# An antibody interface on a Pedobacter sorting domain

The target is a secretion system C-terminal sorting domain-containing protein from an unclassified Pedobacter, possibly just one domain of it. Its site combines a strand surface with two loop segments. The binder is an antibody Fv with a heavy chain (HC) and a light chain (LC), each numbered sequentially.

Target sequence: MATANKNLITTQSELGTDGLITERGIKAYPNPLKETLNVSWGSPDKIFLKSLDVYSVGGNRVFSMSYKPDERQATITFQQLPPGTYLLVGRYSDSKTETIKLIKY

Starting design: VH: EVQLLESGGGVVQPGGSLRLSCAASGFTLDNQILNWVRQAPGRGLEWVSAINLIFDVTYYADSVKGRFTISRDNSKNTLYLQMNSLRAEDTAVYYCAKREKFDVDDDFYYAIHYWGQGTLVTVSS VL: DIVMTQSPLSLPVTPGEPASISCRSSQSLVTSNGNSFLDWYLQKPGQSPQLLIYLVSNRASGVPDRFSGSGSGTDFTLKISRVEAEDVGVYYCMQIWQEPYTFGQGTRLEIK

A model of the two together, with the target as the first chain:
């Protein structure tokens, strides 16, 4: 995952969705996306993903879902969200988070 | 008490450059969402740019993309707007503004709540 | 870009009378949770803008309860139940649903 202090619209483009996986195995595709985002994640060493949140760049949460310890994937509908940049935040049972920048057309 | 104080406005020729500063007090910039909003004389408000320091993201209105750069210096607790290739239509009072996090039911909502006094930029021959 | 259209643009009001300002967006501002990302600001003469109402209907701290906001989707209204002299200024709605964020043209409220 690239570190960003600037507009990263093209830095982590959709170069092979399988090649952009977070440390804990969160994968979100397609990115850029139009209507639907597929998310999968790993569950290392009895650590599990508790939630996925999506924020607009303005800081407002536009989606939130909690997951059970045995879940490993989800589909998020962006159809009602405007084009723009979003932040997908995964929160784990050990309080760590991972963030993926999303571009929606 | 949250305060924002803009400076750096002035008169500049078309094509010129200017850097605006916004000194913040009563809070530190980290984990904040800060904005520049402008108002041409006798006109309405226009959002220009923002920096979301929770996620380290900057974003711009199309009218200024490629010409303006928002940035900050944490050691000075100061937000900047570097304005290049200035045009007559960039003439405005420029406000620095900060979003506040409001509790709404079981969630949060960010809206611009704190505004500086503004600094005037005039682009003319 | 989402266009925000306010009406009226000029609003002379007799003190003590109610006032109503309409704001219409060119696209829906509503999220899946039913919230609409619409705020109201007041700019008094010679001053910076100040937040009045956030998320359609929530008054900011210090805003008198004679101010109320309503609406959803594309149509929003700011009401002042009894206008006072201190309410003079320009009122703006603002959408923060889609970049670039946009304001209405402003409604200038004046005392008759």

The target's strands present Tyr55, Thr85, Leu87, Val89 and Thr99, while the loop segments run from Val57 to Arg61 and from Gln80 to Pro83. All structures and binding outcomes here are computational estimates, and none has been measured. Each mutant is built on and compared with the reference, the best design so far.

## LC CDR3 and the HC loops

We begin with LC tryptophan 97 to glutamate. The tryptophan lies against target Leu81 and Pro82. This mutation is predicted to impair binding, and the complex can no longer be modelled with confidence. A short, charged side chain is probably a poor substitute for a broad ring on this nonpolar patch.

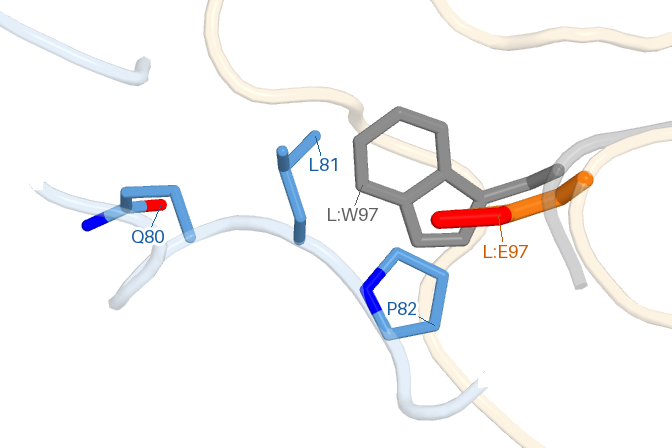
LC tryptophan 97 to glutamate near target Gln80, Leu81 and Pro82, with the old side chain gray, the new one orange and target residues blue. Throughout, dashed lines are the polar contacts of just the one model drawn; a bond that most other predictions lack is treated as absent in the text.

The next mutant combines HC asparagine 31 to glycine with LC tyrosine 101 to proline. The asparagine has no stable target contact, whereas the tyrosine hydrogen-bonds to the backbone of target Gly58. The pair is predicted to be neutral. Neither new residue engages the target, and HC Phe55 and LC Phe37 lose contact with target Tyr55 and Val62, respectively, at no evident net cost.

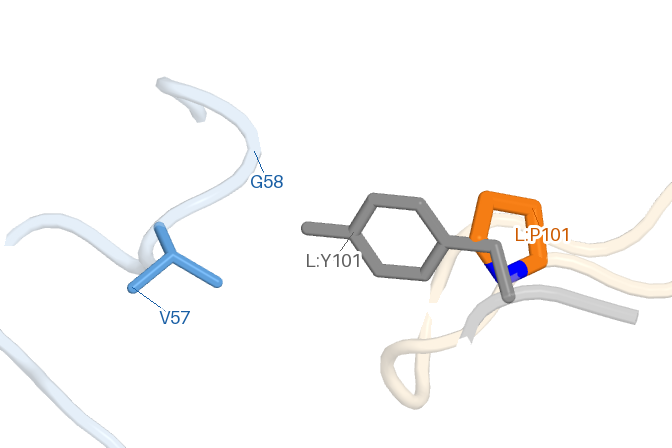
LC tyrosine 101 to proline beside target Val57 and Gly58.

Now consider HC tyrosine 59 to phenylalanine with HC tyrosine 109 to glutamine. HC Tyr59 packs against target Val57 and hydrogen-bonds to its backbone, while HC Tyr109 rests on target Asn60. The mutant ranks lower and yields no reliable binding arrangement. Losing either the first tyrosine's hydroxyl or the second's ring could be responsible.

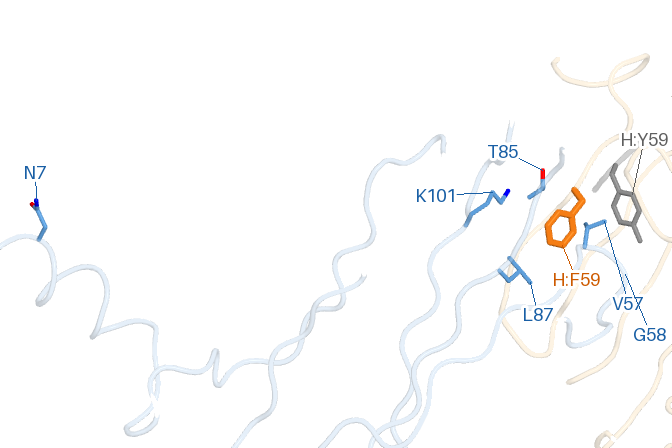
HC tyrosine 59 to phenylalanine near target Val57, Gly58, Thr85 and Leu87.

HC threonine 58 to lysine alters a CDR2 residue with no persistent target contact. The change is predicted to be tolerated, and the reference stays. The lysine finds no lasting partner either, which probably explains why its charge matters little.

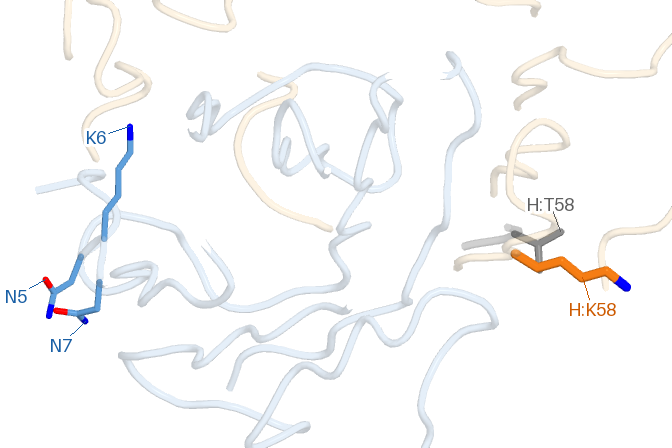
HC threonine 58 to lysine with target Asn5, Lys6 and Asn7.

In LC isoleucine 96 to phenylalanine, the original side chain only grazes target Asn60. The mutant ranks about level with the reference. The ring's contact is just as marginal, so extra bulk seems to add nothing, and LC Glu99 loses its packing against target Val57.

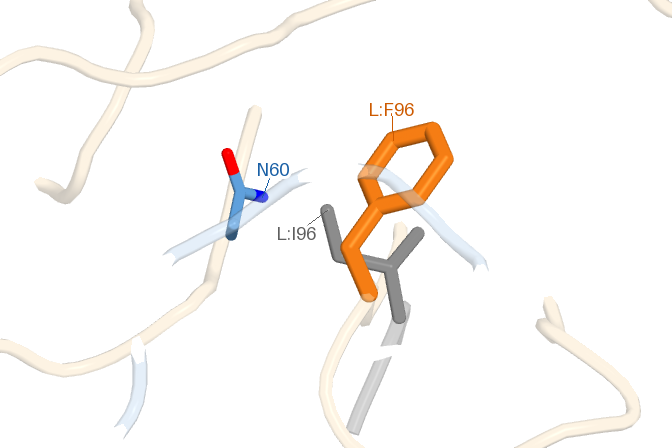
LC isoleucine 96 to phenylalanine beside target Asn60.

## Around target Gly59 and Asn60

HC tyrosine 59 to lysine comes with HC tyrosine 110 to phenylalanine. HC Tyr59 contacts target Val57, as before; HC Tyr110 covers target Gly59 and makes a backbone hydrogen bond with Asn60. Together the mutations are predicted to be deleterious, leaving the antibody's placement uncertain. Both mutants lacking HC Tyr59 have fared poorly, but each carries a second mutation that may be to blame.

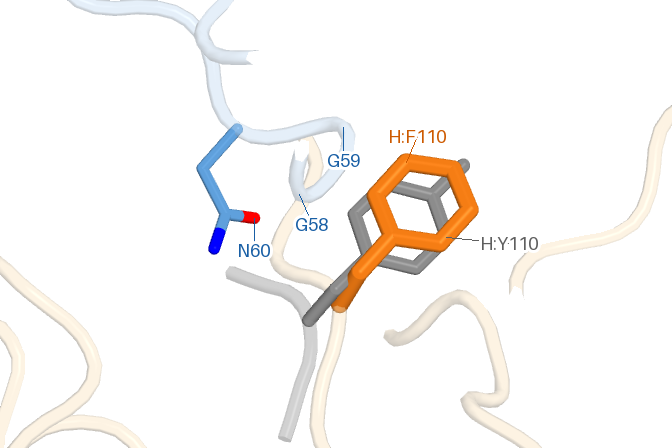
HC tyrosine 110 to phenylalanine at target Gly58, Gly59 and Asn60.

HC tyrosine 110 to lysine changes that same Gly59 and Asn60 contact on its own. It is predicted to be damaging, and no dependable complex emerges. Glycine leaves the target backbone exposed, and a flat ring probably covers it better than a flexible, charged chain. Whether the hydroxyl also matters remains open.

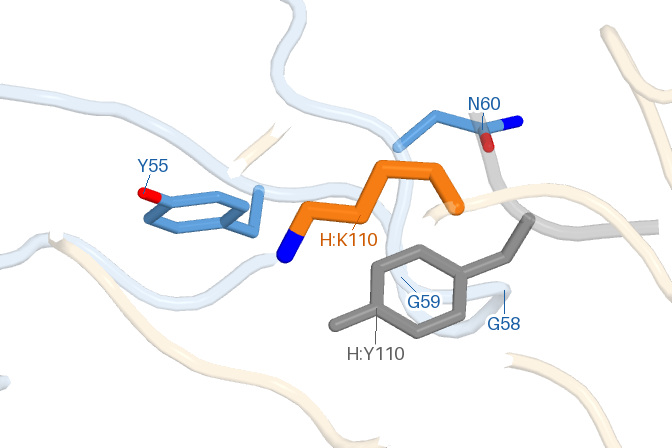
HC tyrosine 110 to lysine near target Tyr55, Gly58, Gly59 and Asn60.

LC isoleucine 96 to valine shortens the side chain that brushes target Asn60. This mutation is predicted to improve binding and enters the reference. Valine makes the same faint contact, so the target contacts do not explain the gain.

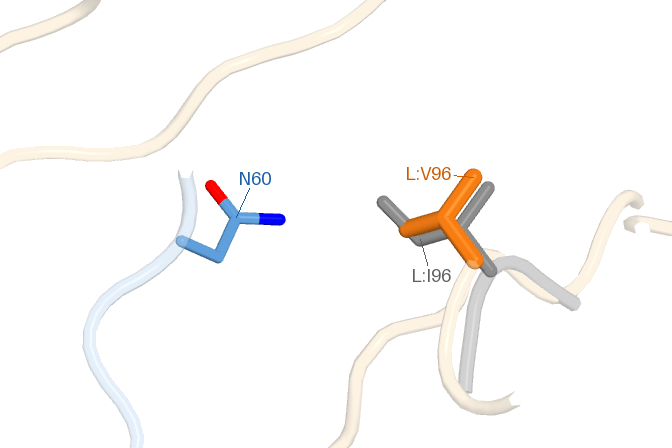
LC isoleucine 96 to valine beside target Asn60.

## The strand surface and target Gly58

Next come HC valine 57 to threonine and HC phenylalanine 108 to proline. In the current reference, the valine lightly touches target Val57, Thr85, Leu87 and Lys101, and the phenylalanine packs against target Tyr55. The mutant ranks far lower, with no trustworthy docked structure. Threonine brings a hydroxyl to a partly nonpolar surface, while proline removes an aromatic ring and constrains CDR3; either could account for the drop.

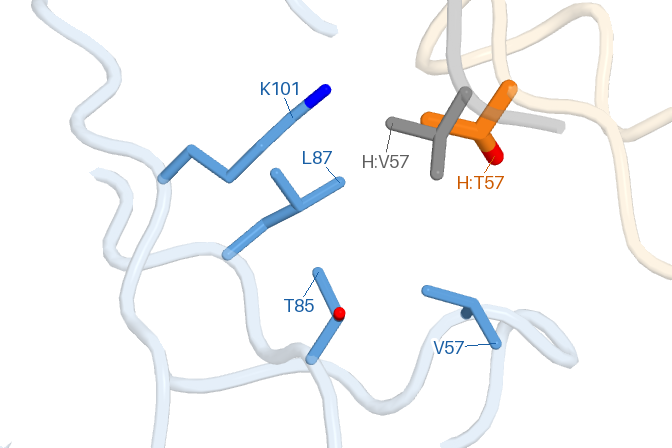
HC valine 57 to threonine near target Val57, Thr85, Leu87 and Lys101.

HC asparagine 31 to glycine now appears alone, again at a position without a steady target contact. The prediction is neutral, and the mutation is not kept. Glycine also stays clear of the target, suggesting that this CDR1 side chain contributes little.

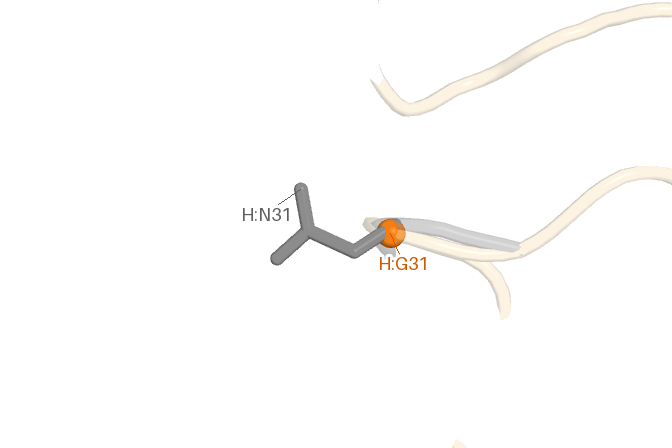
HC asparagine 31 to glycine, with no target residue close enough to be drawn.

LC tyrosine 101 to proline is also made alone, replacing the hydrogen-bond partner of target Gly58. On this reference it is predicted to impair binding. Proline makes no lasting contact, although HC Arg99 gains packing on target Gly58 and LC Trp97 on target Val62. In this setting, those gains apparently do not make up for the tyrosine.

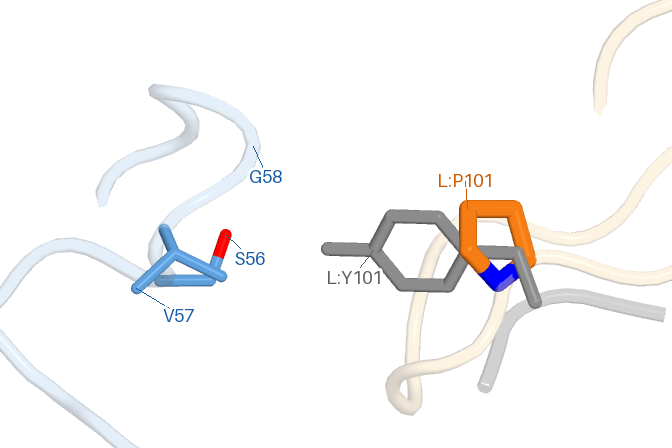
LC tyrosine 101 to proline near target Ser56, Val57 and Gly58.

The following mutant joins HC isoleucine 33 to leucine with HC arginine 99 to lysine. The isoleucine skims target Gly58 and Gly59, and the arginine hydrogen-bonds to the Gly58 backbone. The combination is predicted to be beneficial, and both mutations are carried forward. Leucine keeps the light contact and lysine keeps the hydrogen bond. A subtly better fit against the glycines is possible, but the contacts reveal no cause, and neither mutation can be credited alone.

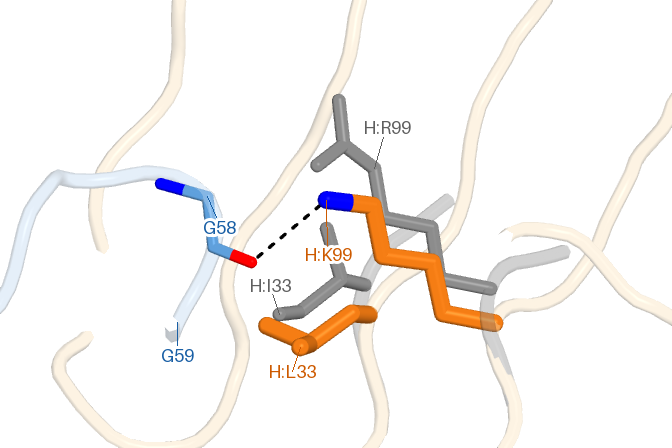
HC isoleucine 33 to leucine and HC arginine 99 to lysine at target Gly58 and Gly59.

## Target Pro82 and the neighboring strands

LC glutamine 98 to aspartate changes a residue that leans on target Pro82. The mutant ranks lower. Aspartate still reaches the proline, but HC Phe55 loses contact with target Thr99. A shorter, charged group may suit the nonpolar proline ring less well and shift the antibody.

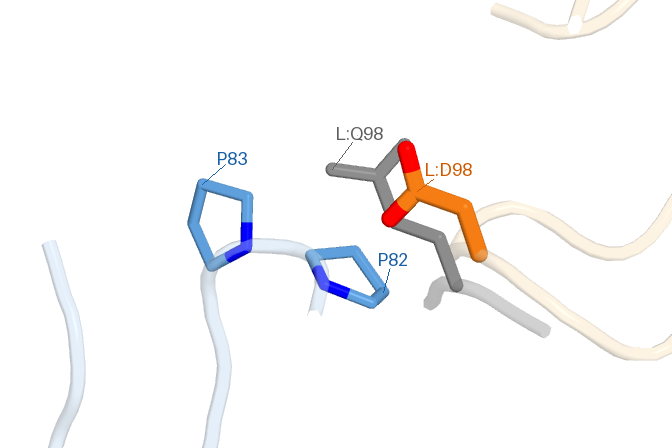
LC glutamine 98 to aspartate beside target Pro82 and Pro83.

LC tyrosine 101 to proline returns, now alongside HC Leu33 and Lys99, with the tyrosine still bonded to target Gly58. Here it is predicted to be advantageous and joins the reference. Proline again has no stable target contact, but LC Glu99 now packs against target Gly84 and hydrogen-bonds to the Thr85 backbone. Proline may reshape CDR3 in a way that pays only in some surroundings: the same mutation was neutral in a pair and unfavorable on the previous reference.

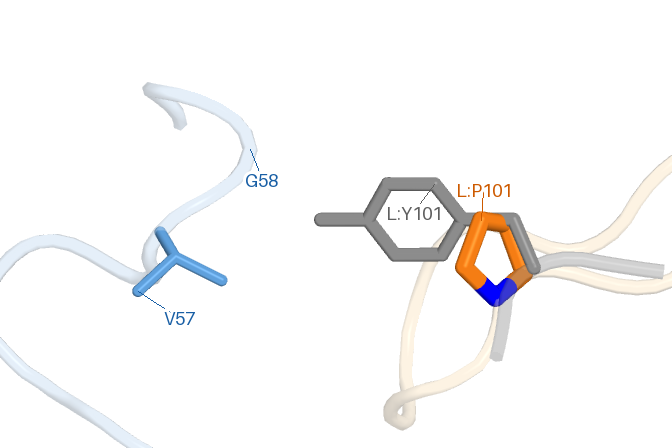
LC tyrosine 101 to proline next to target Val57 and Gly58.

HC phenylalanine 55 to leucine is paired with LC valine 96 to leucine. The phenylalanine spans target Tyr55, Leu87, Val89 and Thr99, while the valine just reaches target Asn60. The pair is predicted to impair binding severely. HC Leu55 retains only target Leu87, and LC Leu96 remains marginal. Lost coverage of the strands is the likelier cause, although neither mutation is tested alone.

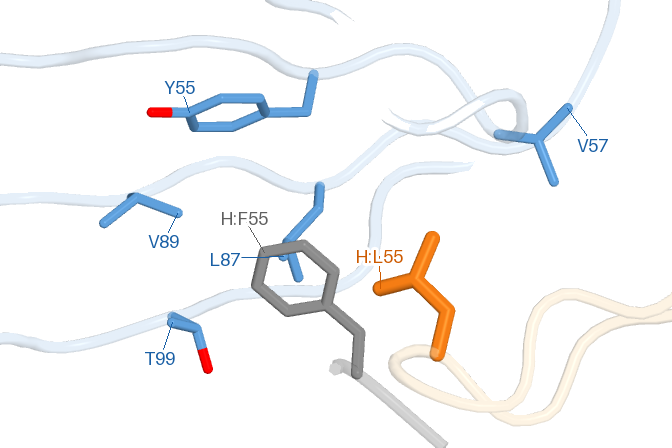
HC phenylalanine 55 to leucine over target Tyr55, Val57, Leu87, Val89 and Thr99.

LC valine 96 to isoleucine restores the starting residue at the fringe contact with target Asn60. The reversion is predicted to be neutral, so valine stays. Isoleucine touches the target just as lightly, and valine's earlier advantage appears to depend on the surrounding sequence.

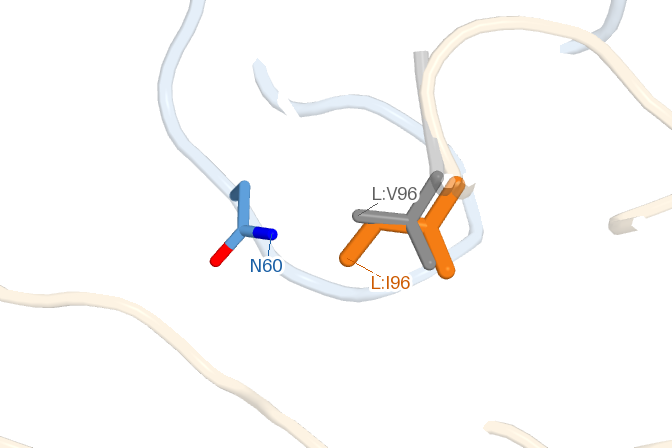
LC valine 96 to isoleucine beside target Asn60.

## The interface as a whole

The best design carries HC Leu33, HC Lys99, LC Val96 and LC Pro101. It ranks far higher than the start, and its interface is modelled with confidence.

Final design: VH: EVQLLESGGGVVQPGGSLRLSCAASGFTLDNQLLNWVRQAPGRGLEWVSAINLIFDVTYYADSVKGRFTISRDNSKNTLYLQMNSLRAEDTAVYYCAKKEKFDVDDDFYYAIHYWGQGTLVTVSS VL: DIVMTQSPLSLPVTPGEPASISCRSSQSLVTSNGNSFLDWYLQKPGQSPQLLIYLVSNRASGVPDRFSGSGSGTDFTLKISRVEAEDVGVYYCMQVWQEPPTFGQGTRLEIK

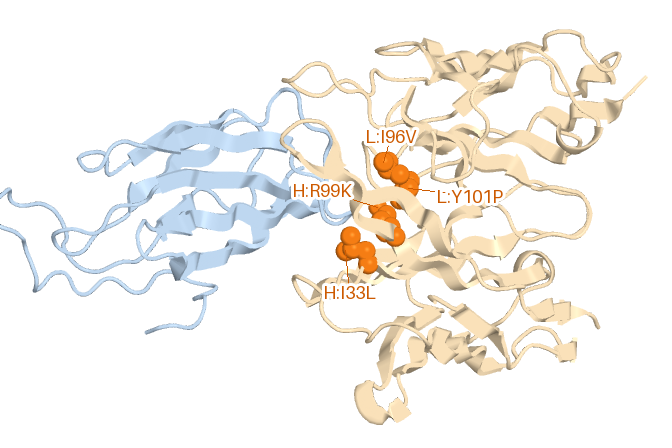
The final complex, with the target pale blue, the binder pale orange and side chains that differ from the start as orange spheres.

The predictions favor broad aromatic side chains at HC Phe55 over the target's strands, LC Trp97 on Leu81 and Pro82, and HC Tyr110 over Gly59. The best design also keeps rings at HC Tyr59, Phe108 and Tyr109, facing target Val57, Tyr55 and Asn60, respectively, though these are only changed in pairs.

Polar side chains meet the target backbone: HC Asn52 at Val57, HC Lys99 at Gly58 and LC Glu99 at Thr85. HC Asp107 adds a salt bridge to target Arg61. Of these binder positions, only HC 99 is varied.

The predictions disfavor acidic replacements at LC Trp97 and Gln98, lysine at HC 110 and, less certainly, a smaller side chain at HC 55. HC 31 and 58 tolerate the changes tried, while choices at LC 96 and 101 are best judged together with the rest of the sequence.